# Substitutions in an antibody Fv designed against ThiS

The target was ThiS from Actinomycetota, a small sulfur carrier protein of thiamine biosynthesis. The site covered the end of a helix, the loop following it and neighbouring strands.

Target sequence: MEVTVNGASRTLPPATTLADLVSSITEMSRGIAVAVNGAVVPRPGWPDTTLRPGDQVEVLTAAQGG

Starting Fv: VH: EVQLVQSGAEVKKPGASVKVSCKASGYTFTDYNIHWVRQAPGQGLEWIGGIAPLDGDPFYRRKFQGRVTMTADTSTSTVYMELSSLRSEDTAVYYCARSKLVSTLGMDYWGQGTLVTVSS VL: DVQVTQSPSSLSASVGDRVTITCRSSQSIDDYILFLHLSWYLHKPGKAPQLLIYEASNRASGVPDRFSGSGSGTDFTLTISSLQPEDFATYYCQQRDKRTHTFGQGTKVEIK

The predicted pose of the binder on its target:
């Protein structure tokens, strides 16, 4: 399955979730924002969001005052 | 230029604690984790743990859980590692190293190392 | 924790030789691992370690193309296609599993 993660093409296993992706790309426990195809997905939805071929995923540190 | 500058060498007795500092410069401090890795004489590299300065969340190898504390001070761009209940086998060179928070890139810049000697 | 074991523990080689170092992981990271969190480092006495390879096969910035990495599953290799005088060092593989990092025991490359 081909997706884009932060602008880079990646081949991921079928049925990969956003939770799997985030835990694989960062060690942070909080302060992460995720969007799939331009739509923000809140953290409670990550375990239940399965990626599909052609998805464009952005994983970013959230802007915070401290 | 990216720099990680560590505090100077320490000599400690068994049972004491040591606190090593790692001051970062030349990059956005909160974009990277800081890891601590040590090398005892004649031994290989051993990962101790790390911290994300952005949220202050440390993560430790199980072996060191309960003896190590990592903290970050974003106002000074400095990370600290404190190791308590020191034993002679804790004698090592301790390195800090950064890794980008959202990336698969490894530990790309390292501090110069801090020798900690634990002797009776 | 995932463990990684290197082979050989040491080797002797001459300038110009092809050198291959292997790293074995205690757990397969092949079939459904999102990213191959397997890196290679070079370490010389009195110096800080230097990142050579990340994601098993990608050269870090500034690393000469004589260094290459490959592998999948449990078995990974670092190859130096033509050993140079500055390549005599100890080499470490390193794996990340979630938030835990594990280094191999090291492979010392010595001048013959």
């Amino acid at each position: 399955m081909e997706v884009t993660v932060n602008g880079a093409s990646r081949t991921l296993p079928p049925a990969t979730t956003l939770a799997d992706l985030v835990s694989s790309i960062t060690e942070m426990s909080r302060g992460i924002a995720v969007a799939v195809n331009g739509a923000v997905v809140p953290r409670p939805g990550w375990p239940d969001t399965t990626l599909r071929p052609g998805d464009q995923v952005e994983v970013l540190t959230a802007a915070q005052g401290g | 230029e990216v720099q990680l500058v560590q505090s100077g060498a320490e000599v400690k007795k068994p049972g004491a604690s040591v606190k090593v500092s790692c001051k970062a410069s030349g990059y956005t401090f909160t974009d990277y984790n800081i890891h601590w890795v040590r090398q005892a004489p004649g031994q290989g590299l051993e990962w101790i743990g790390g911290i994300a300065p952005l949220d202050g969340d440390p993560f430790y190898r199980r072996k060191f859980q309960g003896r190590v504390t990592m903290t970050a001070d974003t106002s000074t761009s400095t990370v600290y590692m404190e190791l308590s209940s020191l034993r002679s086998e804790d004698t090592a060179v301790y390195y800090c190293a950064r890794s980008k928070l959202v990336s698969t890139l490894g530990m790309d810049y390292w501090g110069q190392g801090t020798l900690v000697t634990v002797s009776s | 924790d995932v463990q990684v074991t290197q082979s050989p523990s040491s080797l002797s080689a001459s300038v110009g030789d092809r050198v291959t170092i292997t790293c074995r992981s205690s757990q397969s990271i092949d079939d459904y691992i999102l990213f191959l969190h397997l890196s290679w480092y070079l370490h010389k006495p009195g110096k800080a370690p230097q990142l050579l390879i990340y994601e098993a096969s990608n050269r870090a910035s500034g690393v000469p193309d004589r260094f290459s990495g490959s592998g999948s599953g449990t078995d990974f290799t670092l190859t130096i296609s033509s050993l140079q005088p500055e390549d005599f060092a100890t080499y470490y593989c390193q794996q990340r599993d979630k938030r835990t990092h594990t280094f191999g025991q090291g492979t010392k490359v010595e001048i013959k």

All structures and outcomes here were predicted by computer and judged at the interface, not measured. HC and LC mark the antibody's heavy and light chains, each numbered sequentially, and the template was the best design at the time.

In the starting model, HC CDR2 lay along target M28 to R30, and HC CDR3 reached target I25, T26, V59 and T61. LC CDR1 covered the helix, while residues from both chains surrounded target E27.

## Round 1: HC T104→S + LC R96→G

The thing to know about HC T104→S + LC R96→G was that it greatly weakened the predicted interaction. LC R96 had hydrogen-bonded to the backbone of target S23, S24 and T26 and rested against E27, whereas HC T104 only grazed target R10. The variant could not be placed reliably. Losing the arginine was the likelier cause, though it was not tested alone.

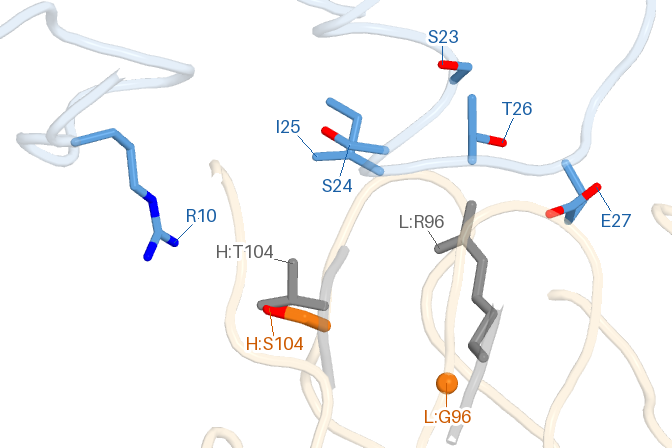
LC R96→G + HC T104→S near target R10 and S23 to E27, with old side chains gray, new ones orange and target residues blue. These views use one predicted model apiece and draw its polar contacts as dashes; the text goes by what most predictions agree on, which may be fewer bonds.

## Round 2: HC V102→S + LC F35→L

In summary, HC V102→S + LC F35→L was a large predicted setback. HC V102 had sat against target I25 and V59, and LC F35 against target R10, L21, S24 and I25. No dependable pose emerged. A polar serine and a smaller leucine probably covered this largely hydrophobic patch less well.

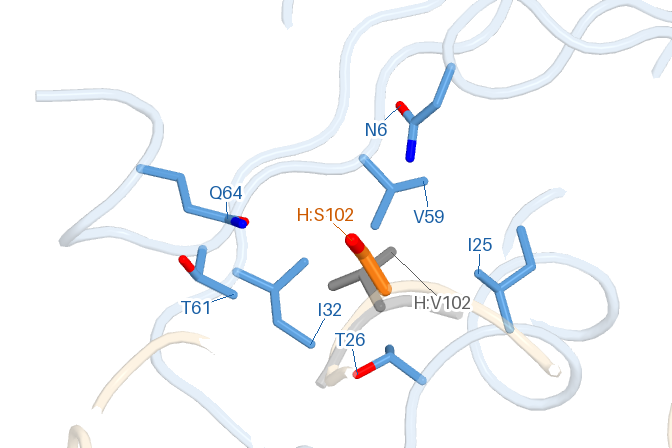
HC V102→S among target I25, I32, V59 and T61.

## Round 3: HC T104→Y + LC L34→R

For HC T104→Y + LC L34→R, predicted binding was weaker than the template's. LC L34 had touched target L12, P13, T16, D20, L21 and S24, while HC T104 had little contact. The new pose was uncertain, so either a charge on that partly nonpolar surface or the bulk of tyrosine could have been responsible.

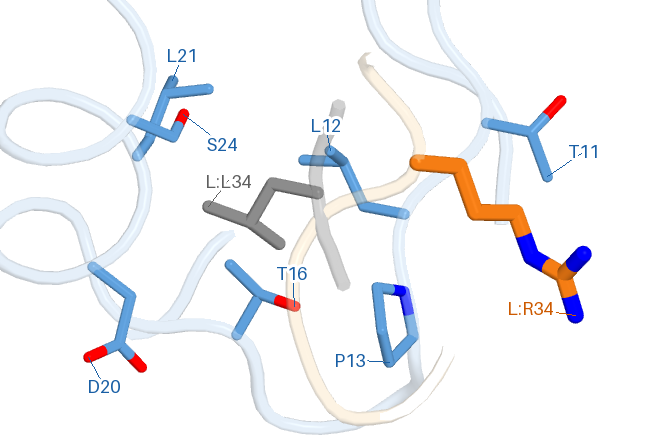
LC L34→R beside target L12, P13, T16, D20, L21 and S24.

## Round 4: HC T104→A + LC R96→T

The main point about HC T104→A + LC R96→T was that it sharply weakened the modelled interaction. No reliable pose was found. Threonine was probably too short to replace the arginine's bonds to the target backbone, although the accompanying alanine again prevented a clean attribution.

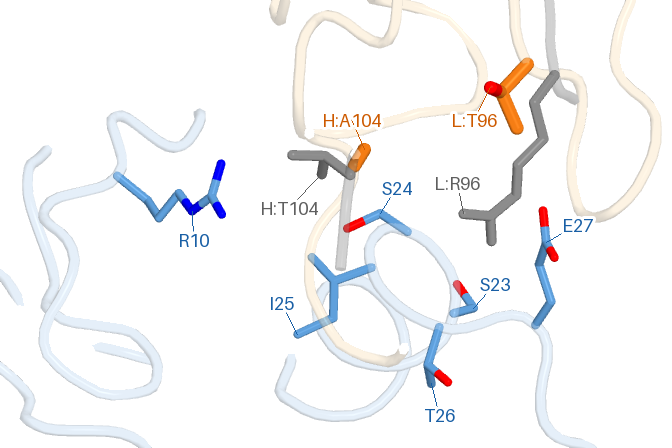
LC R96→T + HC T104→A with target R10 and S23 to E27.

## Round 5: HC S103→G

Overall, HC S103→G was predicted to be about neutral, and the template stayed. Serine and glycine both made a backbone-to-backbone hydrogen bond with target I25. Such a bond needs no side chain, which likely explained the tolerance.

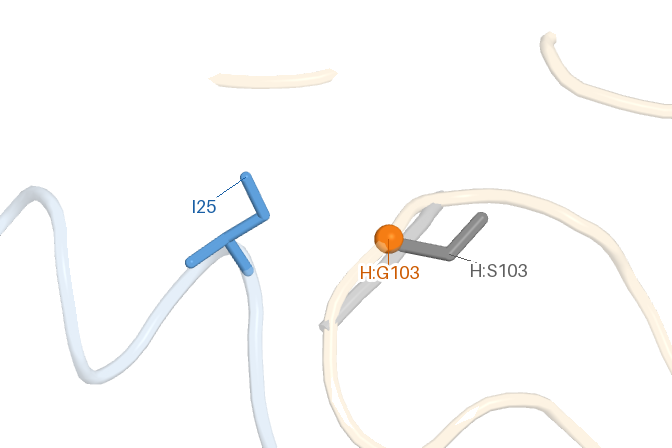
HC S103→G next to target I25.

## Round 6: HC D55→N + LC R99→K

For HC D55→N + LC R99→K, predicted binding improved, and the pair entered the template. HC N55 kept the aspartate's backbone hydrogen bond to target R30 and added a bond to that residue's backbone, while giving up packing against M28 and R30. An amide can donate a hydrogen bond where a carboxylate cannot.

LC K99 stayed against target E27, also touched S23, and bonded to the backbone of M28 instead of E27. Nearby, HC A52 and HC D57 gained contacts with the target loop, while HC L54 and LC L34 lost some of theirs. Neither substitution could be credited alone.

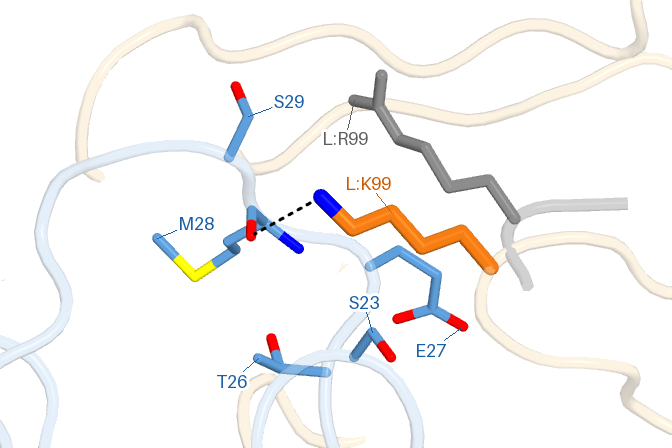
LC R99→K beside target S23 and T26 to S29.

## Round 7: HC F59→I + LC R96→Q

What mattered about HC F59→I + LC R96→Q was its much weaker predicted interaction. Both original residues had leaned on target E27. In this template LC R96 also formed a salt bridge with it and bonded to the backbone of target S23 and T26. The variant had no trustworthy pose, plausibly because E27 lost both an aromatic neighbour and a countercharge.

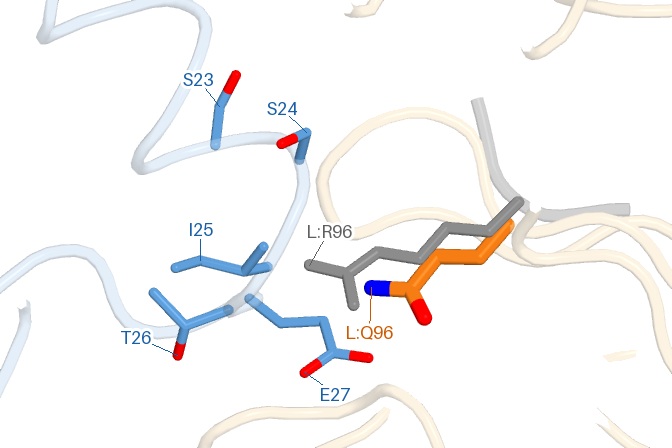
LC R96→Q near target S23 to E27, with the variant laid onto the earlier design's pose.

## Round 8: HC N55→S

In short, HC N55→S was a predicted setback. Serine kept the hydrogen bond from its own backbone to target R30 but lost the one to the R30 backbone. Bonds from HC D57 and LC K99 to the target loop's backbone also disappeared, suggesting that asparagine's longer reach helped seat this loop.

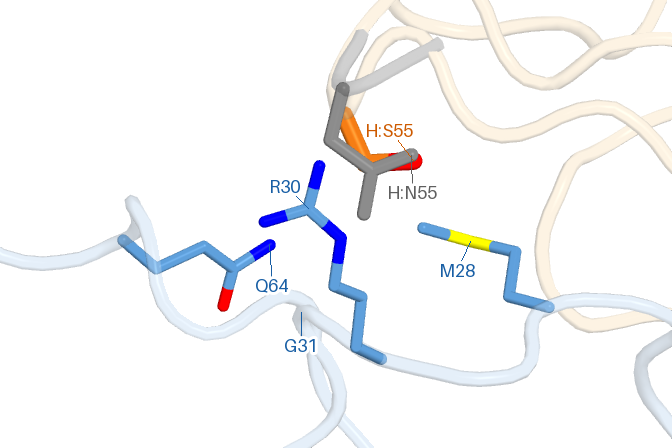
HC N55→S with target M28, R30, G31 and Q64.

## Round 9: HC F59→R + HC V102→Y

For HC F59→R + HC V102→Y, computed binding fell far below the template's. The phenylalanine had contacted target E27, and the valine target I25 and V59. Tyrosine may have been too large for the valine's place, but without a dependable pose the two effects remained unresolved.

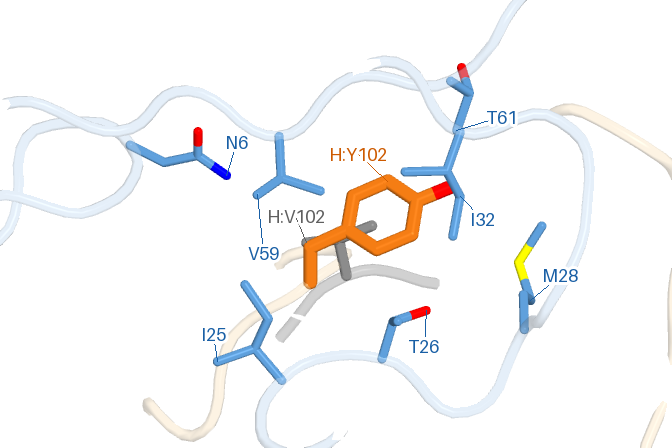
HC V102→Y among target I25, M28, I32, V59 and T61.

## Round 10: HC D57→M + LC H37→T

The thing to know about HC D57→M + LC H37→T was that it severely weakened the predicted interaction. HC D57 had hydrogen-bonded to target S29 and R30 and formed a salt bridge with R30, and LC H37 had bonded to the target S24 backbone. The variant's placement was uncertain. Methionine offered no charge, and threonine probably lacked the reach.

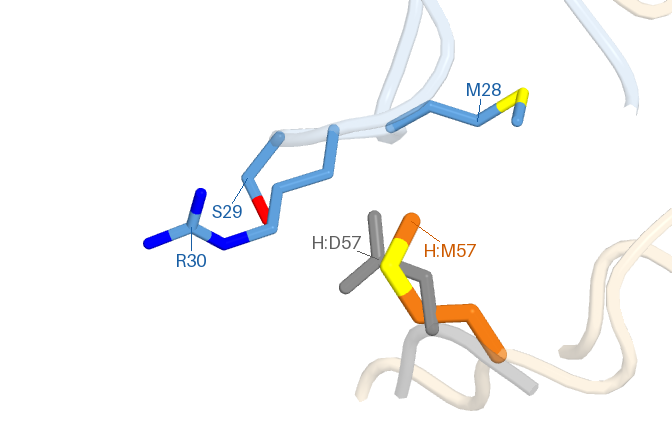
HC D57→M beside target M28, S29 and R30.

## Round 11: HC H35→R + HC T104→L

Taken together, HC H35→R + HC T104→L was a predicted setback. Both positions had been at the edge of contact. Now the arginine formed a salt bridge with target E27 and the leucine met target I25, while LC K99 lost its bond to the target M28 backbone. These mostly added contacts did not explain the decline.

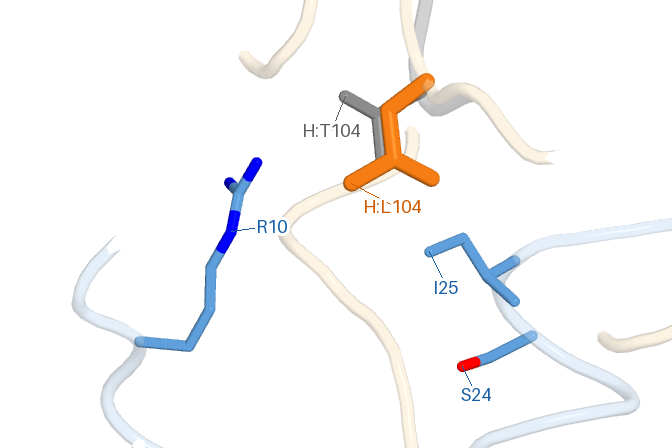
HC T104→L near target R10, S24 and I25.

## Round 12: HC L101→Y + LC E55→R

For HC L101→Y + LC E55→R, expected binding was far weaker than the template's. HC L101 had lain against target M28 and T61, and LC E55 had formed a salt bridge with target R10. No reliable pose resulted. The reversed charge probably repelled R10, and tyrosine may have crowded the loop.

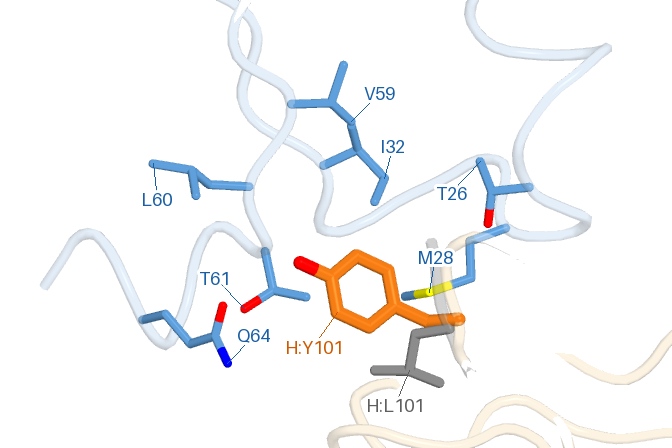
HC L101→Y among target T26, M28, I32, V59 and T61.

## Round 13: LC I29→L

The main point about LC I29→L was that it left the predicted interaction about the same, and it was not kept. Neither residue contacted the target steadily, consistent with a conservative swap outside the interface.

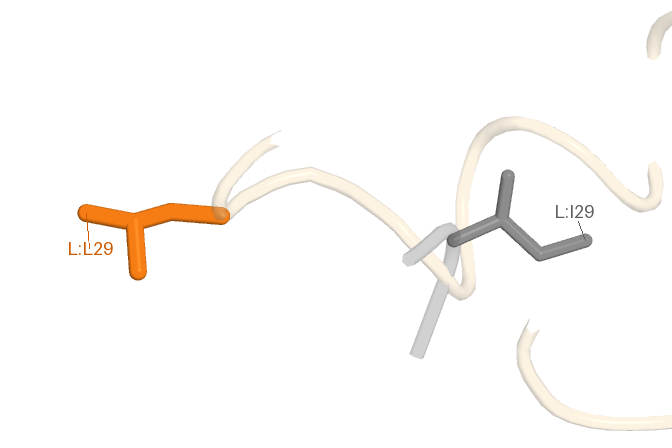
LC I29→L, with the old binder laid onto the new pose and no target residue close enough to draw.

## Round 14: HC H35→R + LC F35→A

In summary, HC H35→R + LC F35→A was a computed setback. The arginine again paired with target E27, and LC K99 again lost its bond to target M28. LC F35 only brushed target S24 in this template, and alanine made no steady contact. The resemblance to round 11 pointed to the arginine without isolating it.

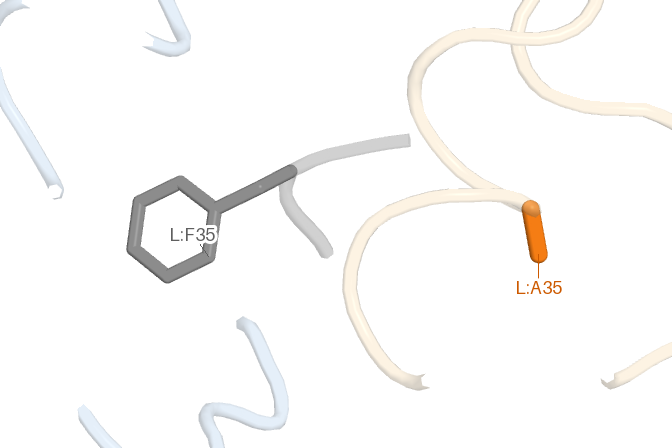
LC F35→A, with the old binder laid onto the new pose and no target residue near enough to show.

## Round 15: HC D57→E

For HC D57→E, predicted binding was essentially unchanged, and the template stayed. Glutamate kept the hydrogen bonds to target S29 and R30 and added contact with M28. The R30 salt bridge was lost, as was one hydrogen bond each from HC N55 and LC K99. The contacts did not show why these losses cost so little.

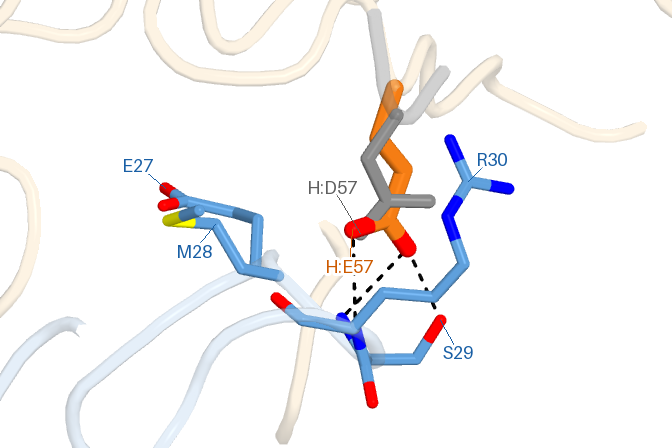
HC D57→E alongside target E27 to R30.

## Round 16: HC L101→A

What mattered about HC L101→A was that it strengthened the predicted interaction, so it joined the template. Alanine kept the backbone hydrogen bond to target T26 but gave up leucine's packing against M28 and T61. HC L54 now met target M28 and HC N55 rested against target R30, although HC D57 and LC K99 lost hydrogen bonds. Removing bulk may have let the target loop settle against HC CDR2.

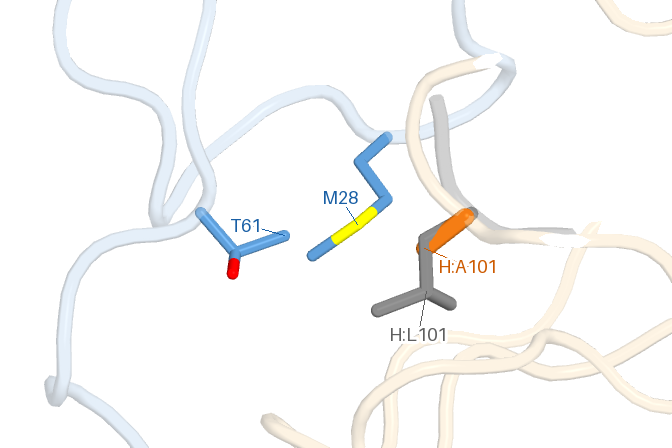
HC L101→A next to target M28 and T61.

## Round 17: HC N33→I + HC S99→R

Overall, HC N33→I + HC S99→R was a predicted improvement and became the template. HC I33 traded a hydrogen bond with target E27 for packing against E27 and M28. HC R99 formed a salt bridge with E27, which serine had scarcely reached, and HC H35 gained a hydrogen bond to it. LC R96 lost two bonds to the target backbone, and HC L54 left target T61. The substitutions may have been complementary, one covering the glutamate and the other balancing its charge, but neither was tried alone.

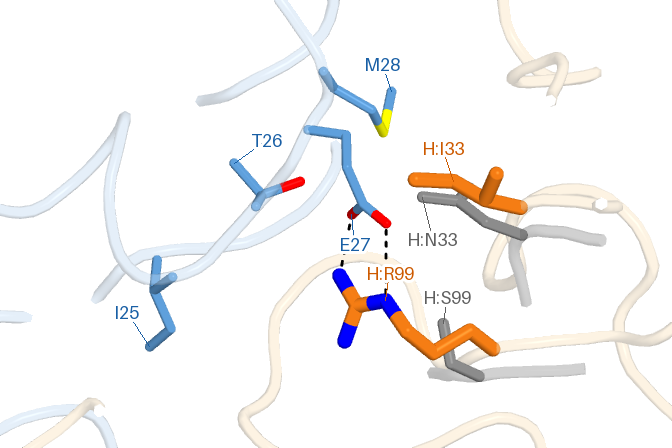
HC N33→I + HC S99→R with target I25 to M28.

## Round 18: HC H35→R

For HC H35→R, modelled binding was weaker than the template's. Histidine had hydrogen-bonded to target E27, whereas arginine hardly reached it, and LC K99 lost a bond to target S29. All three variants carrying this arginine fared worse, with or without a salt bridge, suggesting that it fitted the position poorly.

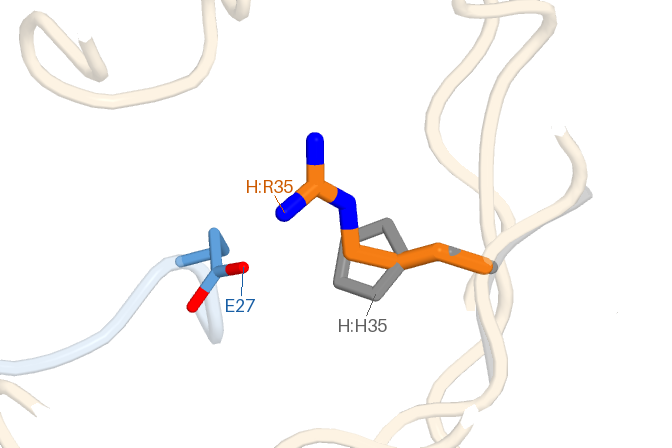
HC H35→R beside target E27.

## The resulting design

The best design came from round 17 and carried HC N33→I + HC D55→N + HC S99→R + HC L101→A + LC R99→K. Its predicted binding was far better than the starting Fv's, and its interface was modelled with confidence.

Final Fv: VH: EVQLVQSGAEVKKPGASVKVSCKASGYTFTDYIIHWVRQAPGQGLEWIGGIAPLNGDPFYRRKFQGRVTMTADTSTSTVYMELSSLRSEDTAVYYCARRKAVSTLGMDYWGQGTLVTVSS VL: DVQVTQSPSSLSASVGDRVTITCRSSQSIDDYILFLHLSWYLHKPGKAPQLLIYEASNRASGVPDRFSGSGSGTDFTLTISSLQPEDFATYYCQQRDKKTHTFGQGTKVEIK

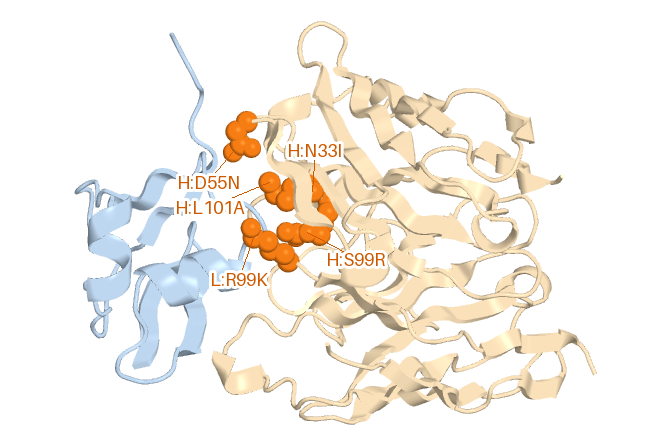
The final complex, with the target pale blue, the binder pale orange and side chains that differ from the start as orange spheres.

## What the predictions favoured

The predictions favoured enclosing target E27 with a positive charge at HC R99, hydrogen bonds from HC H35 and LC H101, and packing from HC I33, HC F59, LC R96 and LC K99. Along target M28 to R30, they favoured nonpolar contact from HC A52 and HC L54, an amide at HC 55 and an acid of either length at HC 57.

In HC CDR3, backbone bonds held target T26 and I25, with a small side chain preferred at HC 101 and serine or glycine accepted at HC 103. The best design also kept compact, hydrophobic HC V102 against target I25 and V59, LC F35 and LC H37 on the helix, and acidic LC E55 opposite target R10.

The predictions argued against arginine at HC 35 and serine at HC 55. Every variant replacing LC R96, HC F59 or HC V102 fared far worse, as did those removing the acid at HC 57 or reversing it at LC 55. Those substitutions all came in pairs, so they marked positions to treat cautiously without establishing what each one cost.